The target was a thioredoxin family protein from Phycisphaerae.

Target sequence: MLPQSLRTTIPALLLMVTSCTTSKHIAFLGFDGCPNTPELRKRLVEAEPSLQIHDVDLLSLESSDYRLGWGAPTILVDNEDLFGVQPAKNGNASCRNWSGGLPSVEDIRKAIRRTP

Starting minibinder sequence: QSFLGRQFAKQKKLFSPSDYEKFERAMANILRELKKRKIELAAVTDRQVEEIVSSVIANDPMKDDVDEALKRRIINAIKEVAAEAKAEKLRQQQ

This is the structural model for those sequences.
């Protein structure tokens, strides 16, 4: 009678549960015609270079999409404006009013790190 | 700076701040409609611009603040942007 040995392989995925609970969903609402779009994206990348950025083109959004109410450019963290601005109700595409100037790289970095 | 960014900046100098907001909104939404219809900005006709911009304004809350004179100015500005898009495409082919 030959002894049987049974090899048990534990999948490596069981050891990967520890790091994903803190991920933030970062969306960048952009529209090429809005002059602040490229500069704000550049600052976002500089603020957190390892961030996965989900680019959203306002031209591709359905008219019912509430994200149209922020305009472009806008940084969303978990579907909320990074700086707490509420979206306009009318839902049409527009350029966001940054009349006070774009946030600095440091402003963006601090704001991202404050989110849960 | 992108082509559209240059065109928006150019038009911003030609409108009052309030009128520019209406141009910007109209231009953004005609671009959404052109994309939906798969029509390139460089290929859109003047007739299409007239029809689409009029519809965009009529279906937007801004309609109460856009009289026929301003509507005509907005349409003409968008035709200029479309003409520049066509010219830009031709330059890129050279």
């Amino acid at each position: 009678m030959l002894p049987q040995s049974l090899r048990t392989t534990i999948p490596a995925l069981l050891l990967m549960v520890t790091s994903c609970t803190t991920s933030k969903h970062i969306a960048f609402l952009g529209f090429d015609g809005c002059p602040n779009t490229p500069e704000l994206r550049k600052r976002l990348v500089e603020a957190e270079p390892s961030l996965q950025i989900h680019d959203v083109d306002l031209l591709s959004l359905e008219s019912s999409d509430y994200r149209l109410g922020w305009g472009a450019p806008t940084i969303l963290v978990d579907n909320e404006d990074l700086f707490g601005v509420q979206p306009a109700k009318n839902g049409n595409a527009s350029c966001r009013n940054w009349s006070g100037g774009l946030p600095s790289v440091e402003d963006i970095r601090k704001a991202i790190r404050r989110t849960p | 700076q992108s082509f559209l960014g240059r065109q928006f900046a150019k038009q911003k100098k030609l409108f009052s701040p309030s009128d520019y907001e209406k141009f910007e909104r109209a231009m953004a939404n005609i671009l959404r409609e052109l994309k939906k219809r798969k029509i390139e900005l460089a290929a859109v006709t003047d007739r299409q611009v007239e029809e689409i911009v009029s519809s965009v304004i009529a279906n937007d809350p801004m309609k109460d603040d856009v009289d026929e004179a301003l509507k005509r100015r907005i349409i003409n500005a968008i035709k200029e942007v479309a003409a520049e898009a066509k010219a830009e495409k031709l330059r890129q082919q050279q």

All structures and effects on binding described here came from computation, and none was measured in an experiment.

The first step was L31N+K35Q, both in the binder's second helix. L31 had rested against target F31 and L59, while K35 had formed a salt bridge with target D57, touched L59 and hydrogen bonded to S60. The variant was a far poorer predicted binder than the starting design, which remained the current lead. It could not be placed reliably on the target, so its contacts were unknown. Losing a hydrophobic side chain or losing the charge that paired with target D57 could each have been costly, and this step did not separate the two.

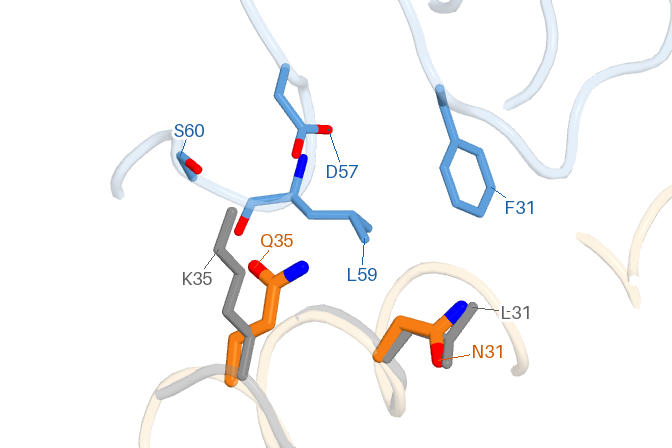
L31N+K35Q laid onto the earlier design's pose near target F31, D57, L59 and S60, with old side chains in gray, new ones in orange and target residues in blue. Here and below, any dashes link polar atoms that lie close in one sampled model; a bond that most other predictions lack is treated as absent in the text.

Next came R32F, in the same helix. The binder's arginine had lain against target L59 and made hydrogen bonds to S63 and the backbone of L61. The replacement was predicted to be deleterious and was not kept. No dependable bound structure emerged, but a phenyl ring cannot donate hydrogen bonds, so it probably left the polar groups on this part of the target without a partner.

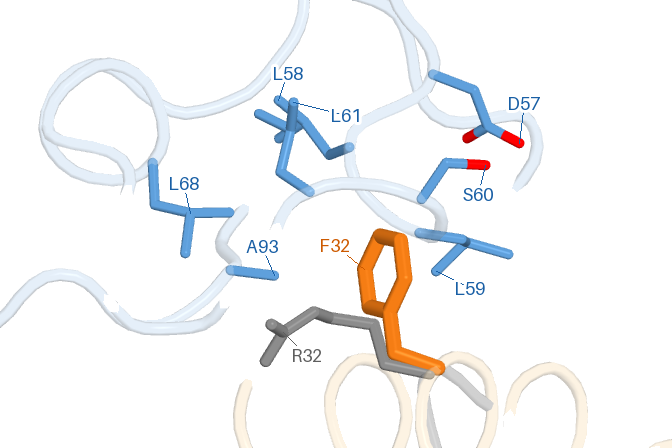
R32F laid onto the earlier design's pose, with target residues including L59, L61, L68 and A93.

R25T+R32Y exchanged two of the binder's arginines: R25, which had hydrogen bonded to target N90, and R32, with its contacts to target L59, L61 and S63. The pair scored far below the current lead, and its position on the target was uncertain. Threonine has much less reach than arginine, and tyrosine offers a hydroxyl on a rigid ring in place of a flexible, charged group. Either mismatch may have contributed.

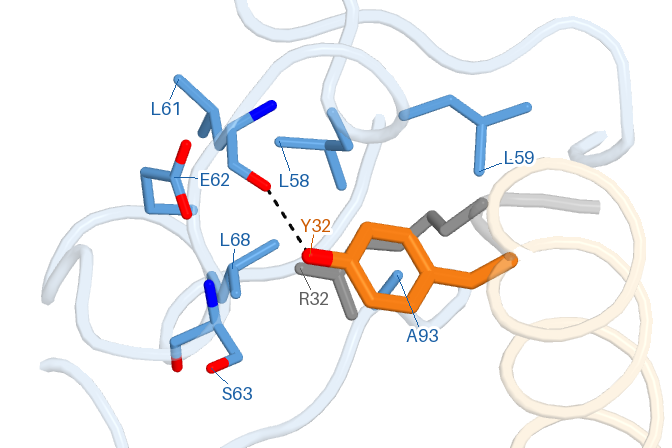
The R32Y replacement, with target residues including L59, L61, E62 and S63.

G5R added a long side chain to the binder's first helix, where glycine had only grazed target D32 and G33. It was predicted to be neutral, and the current lead kept its glycine. The arginine formed a salt bridge with target D32, hydrogen bonded to that residue's backbone and lay against G33 and P35. These contacts brought no clear gain, perhaps because the cost of ordering a flexible side chain and stripping water from the charges offset them.

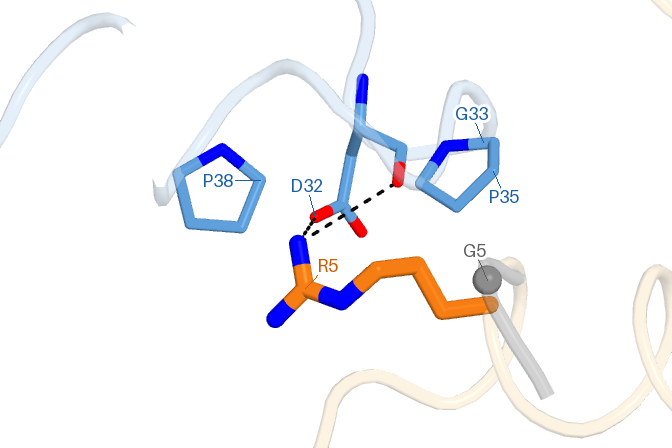
G5R beside target D32, G33, P35 and P38.

The following step, R25D+L31F, altered the binder arginine that bonded to target N90 and the leucine that met target F31 and L59. This was a much poorer predicted binder, with no trustworthy placement on the target. Aspartate shortened the side chain and reversed its charge at binder position 25, while phenylalanine added bulk at position 31. Both were plausible causes, and neither could be blamed alone.

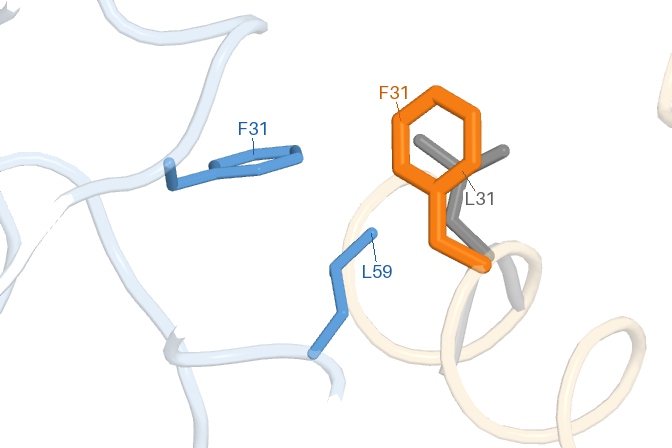
L31F laid onto the earlier design's pose, next to target F31 and L59.

In L31F+D60E, the same replacement of the leucine facing target F31 and L59 was joined by one in a binder loop, where D60 had hydrogen bonded to target N92. The combination was predicted to be strongly deleterious, and the complex again could not be modelled with confidence. Its appearance in both pairs cast suspicion on L31F, although the extra length of glutamate might also have disturbed the bond to target N92.

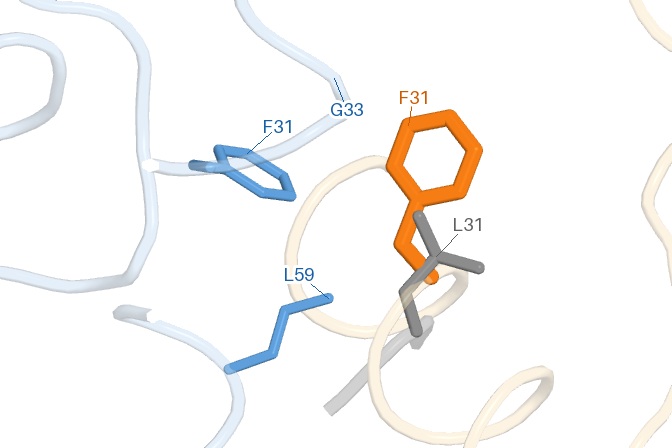
The binder's L31F replacement with target F31, G33 and L59.

L31Y changed only the binder leucine that sat against target F31 and L59. It scored far below the current lead. There was no reliable structure from which to read new contacts, but this step showed that a change at binder position 31 was enough for a large predicted loss. Together with the earlier asparagine and phenylalanine variants, it suggested a site suited to a nonpolar side chain of leucine's size and shape.

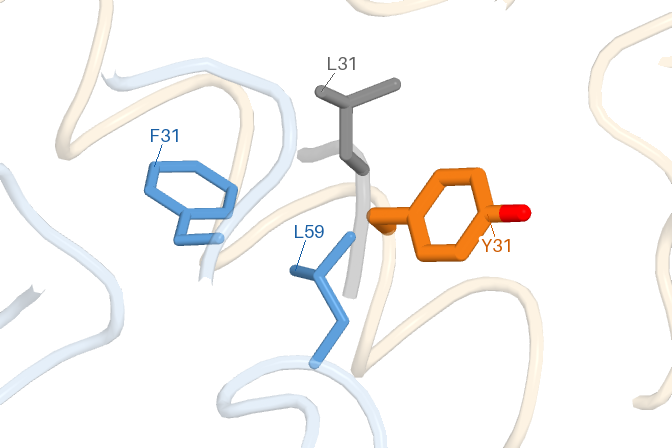
L31Y alongside target F31 and L59.

K63L replaced a lysine in a binder loop that had no persistent contact with the target. The variant was a better predicted binder and became the current lead. The leucine made no lasting contact either, but the interface shifted elsewhere. Binder R25 gained a hydrogen bond to the backbone of target N90, and both the R25 backbone and binder N29 gained hydrogen bonds to target N92. Meanwhile, packing was lost between binder E24 and target C95, binder A28 and target F31, and binder N29 and target N92. The effect was presumably indirect, perhaps through the way the loop settled against the rest of the binder.

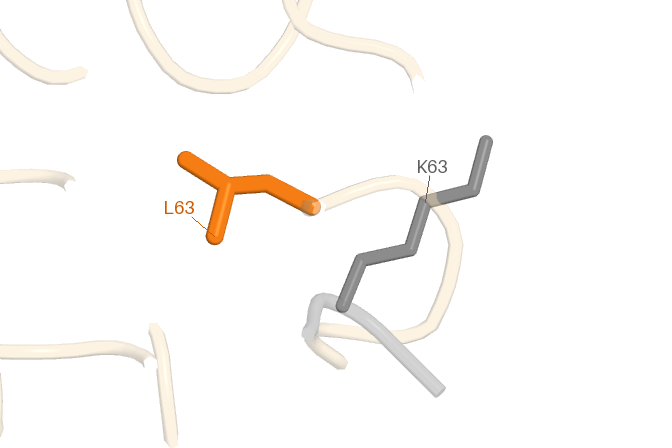
K63L in the binder, with no target residue near enough to be drawn.

With K63L carried forward, the next step was G5K+R25N. Binder G5 had been in marginal contact with target D32 and G33, and R25 had bonded to the backbone of target N90 while touching N92 and bonding to it through its own backbone. The pair was predicted to be strongly deleterious, and its binding mode was unresolved. Asparagine may have been too short to stand in for arginine, but the lysine could also have contributed.

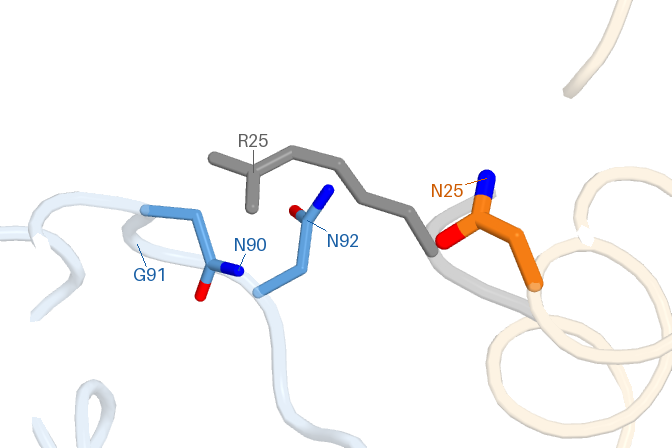
The R25N replacement near target N90, G91 and N92.

E40D shortened an acidic side chain in a binder loop, at a position with no consistent contact with the target. The variant scored far below the current lead and could not be positioned with any certainty. The contacts did not explain why such a conservative replacement had so large an effect.

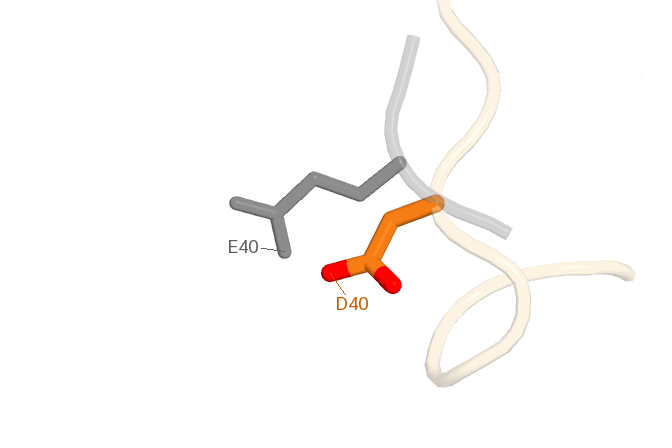
E40D in the binder, with no target residue within drawing range.

N29S followed, at a position in the binder's second helix where asparagine had hydrogen bonded to target N92. It gave a poorer predicted binder and was dropped. Serine still made a hydrogen bond to target N92, so that bond alone did not account for the difference. The larger amide may have offered better geometry or filled the space more fully.

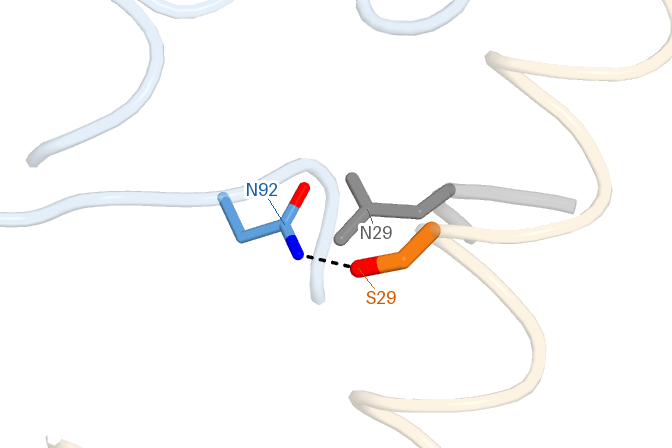
N29S next to target N92.

R25N was then made alone, removing the binder arginine that reached the backbone of target N90 and lay along N92. It was predicted to be deleterious. Asparagine still touched target N92 and hydrogen bonded to it, but the bond to N90 was gone, which suggested that reach mattered here. That reading also fitted the earlier variants carrying threonine and aspartate. The loss was smaller than with G5K+R25N, hinting that G5K had added a cost in that pair, even though G5R had been neutral in the starting design.

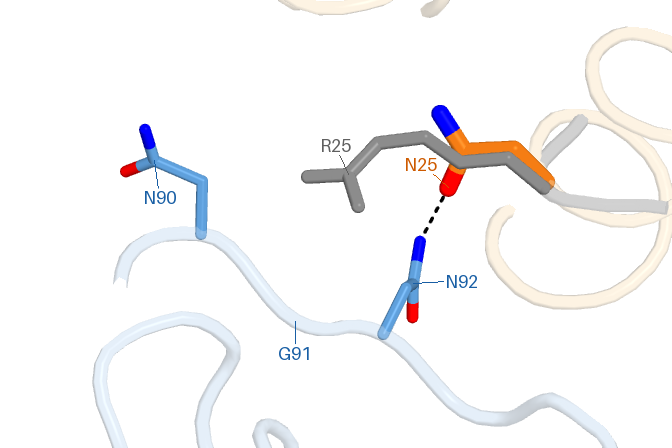
R25N with the target loop residues N90, G91 and N92.

L4A trimmed a leucine in the binder's first helix that had leaned on target D32. The result was a far poorer predicted binder, for which no convincing bound arrangement was found. Alanine probably left too little side chain to cover this part of the target loop, although an effect on the binder's own packing was also possible.

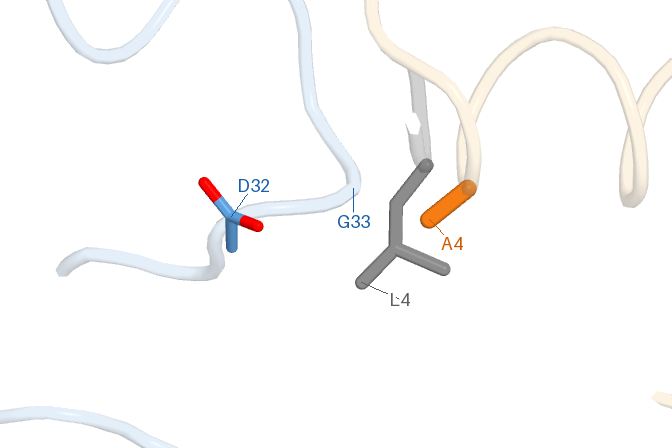
L4A near target D32 and G33.

A28I+Q48E combined replacements in the binder's second and third helices. In the current lead, A28 touched target A93, and Q48 had no stable contact with the target. The pair scored far above that design and took over as the current lead. Binder I28 nestled against target F31, A93 and S94, whereas E48 still had no regular partner on the target. Binder L4 shifted from target D32 to F31, and binder E24 regained its contact with target C95. Binder S2 traded its hydrogen bond to the backbone of target D32 for packing against that residue, and binder R25 lost its bond to the backbone of target N90.

The likeliest explanation was that isoleucine filled hydrophobic space that alanine had left open between the two target loops. Neither replacement was made alone, however, so a contribution from Q48E could not be excluded. The step also showed that the bond to target N90 was dispensable in this new setting.

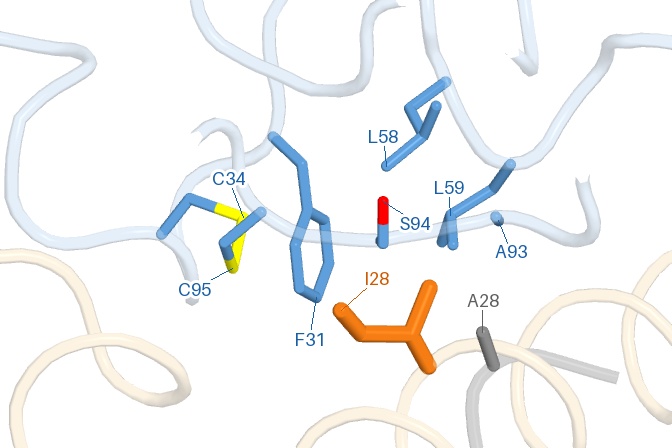
A28I among target residues including F31, L59, A93, S94 and C95.

On the design now carrying A28I+Q48E+K63L, F8L replaced a ring in the binder's first helix that had been seated against target F31 and G33. It was predicted to be strongly deleterious. Leucine only brushed target G33 and no longer reached F31. Binder L31 also lost touch with target F31, and binder N29 and R32 lost their packing against target A93, although R32 gained a hydrogen bond to the backbone of target L58. The aromatic ring thus appeared both to cover target F31 and to help keep the neighboring helix in position.

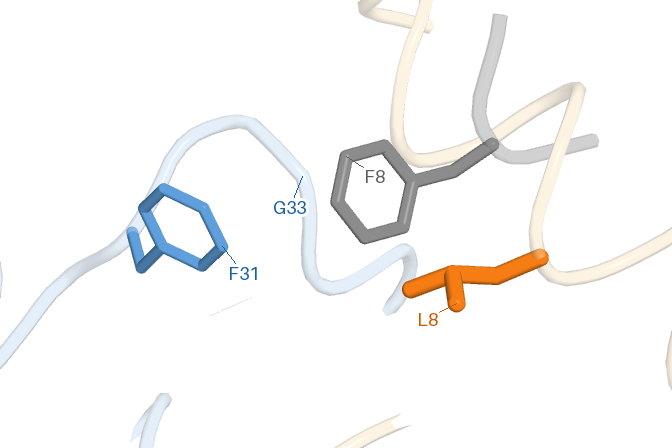
F8L beside target F31 and G33.

L31S+R32K changed adjacent residues in the binder's second helix. L31 had contacted target F31 and L59, while R32 had stretched across target L59, L68 and A93 and hydrogen bonded to N92 and the backbone of L61. The variant was a much poorer predicted binder. Serine stayed in touch with target L59 but lost F31. Lysine kept the contact with target L59 and the bond to L61, but gave up L68, A93 and N92. Binder S2 regained its hydrogen bond to the backbone of target D32. Both smaller side chains covered less of the target, which probably explained the loss, though their shares could not be separated.

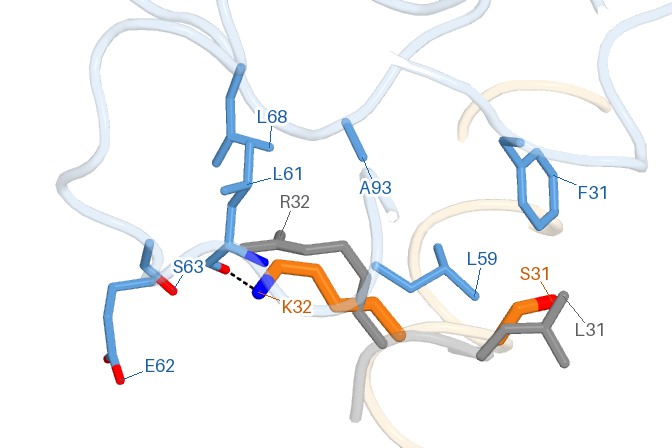
L31S+R32K with target residues including F31, L59, L61, L68 and A93.

I28N put a polar side chain of similar size in place of the binder isoleucine that lay against target F31, A93 and S94. It scored far below the current lead and yielded no reliable model of the complex. An amide is costly to bury beside a phenyl ring unless it finds hydrogen bond partners, so the result supported the inference that binder position 28 needed hydrophobic bulk.

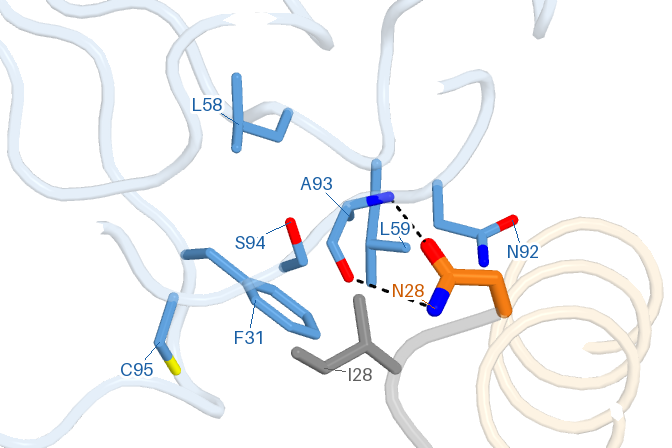
I28N surrounded by target residues including F31, A93, S94 and C95.

The best design overall carried A28I+Q48E+K63L. It was a far better predicted binder than the starting design, and its interface was modelled with confidence.

Final sequence: QSFLGRQFAKQKKLFSPSDYEKFERAMINILRELKKRKIELAAVTDREVEEIVSSVIANDPMLDDVDEALKRRIINAIKEVAAEAKAEKLRQQQ

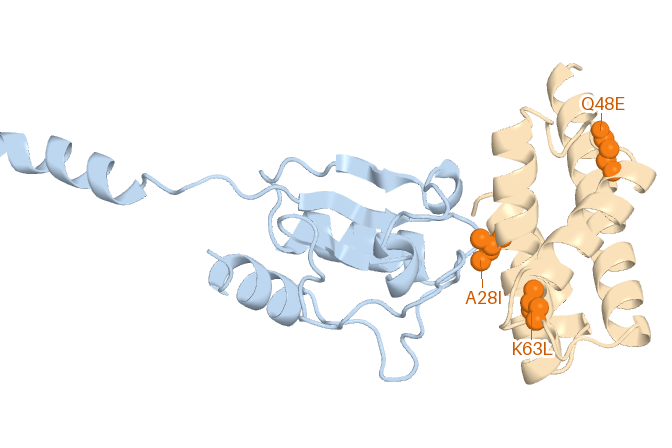
The whole final complex, with the target in pale blue, the binder in pale orange and the side chains that differ from the start as orange spheres.

Taken together, the predictions favored a binder that surrounded target F31 with well-fitted hydrophobic side chains: leucine at binder position 4, phenylalanine at 8, isoleucine at 28 and leucine at 31, the last also covering target L59. Shape appeared to count along with hydrophobicity. Smaller residues at 4 and 8, an amide at 28 and tyrosine at 31 each caused a large predicted loss, and every paired variant that gave up L31 also scored far lower.

Around that cluster, the predictions favored keeping the polar side chains that met the target's loops. These were binder R25 along target N92, binder N29 against target N92 and A93, and binder R32 spanning target L59, L61, L68, N92 and A93. Binder K35 paired with target D57 and binder D60 bonded to target N92, though neither was changed alone. Away from the interface, the predictions preferred leucine to lysine at binder position 63 and glutamate to aspartate at 40, for reasons the contacts left open. They gave no reward for an added salt bridge to target D32, and they weighed against shortening the side chain at binder position 25 or 29, placing an aromatic ring at 32, or thinning the hydrophobic cover over target F31.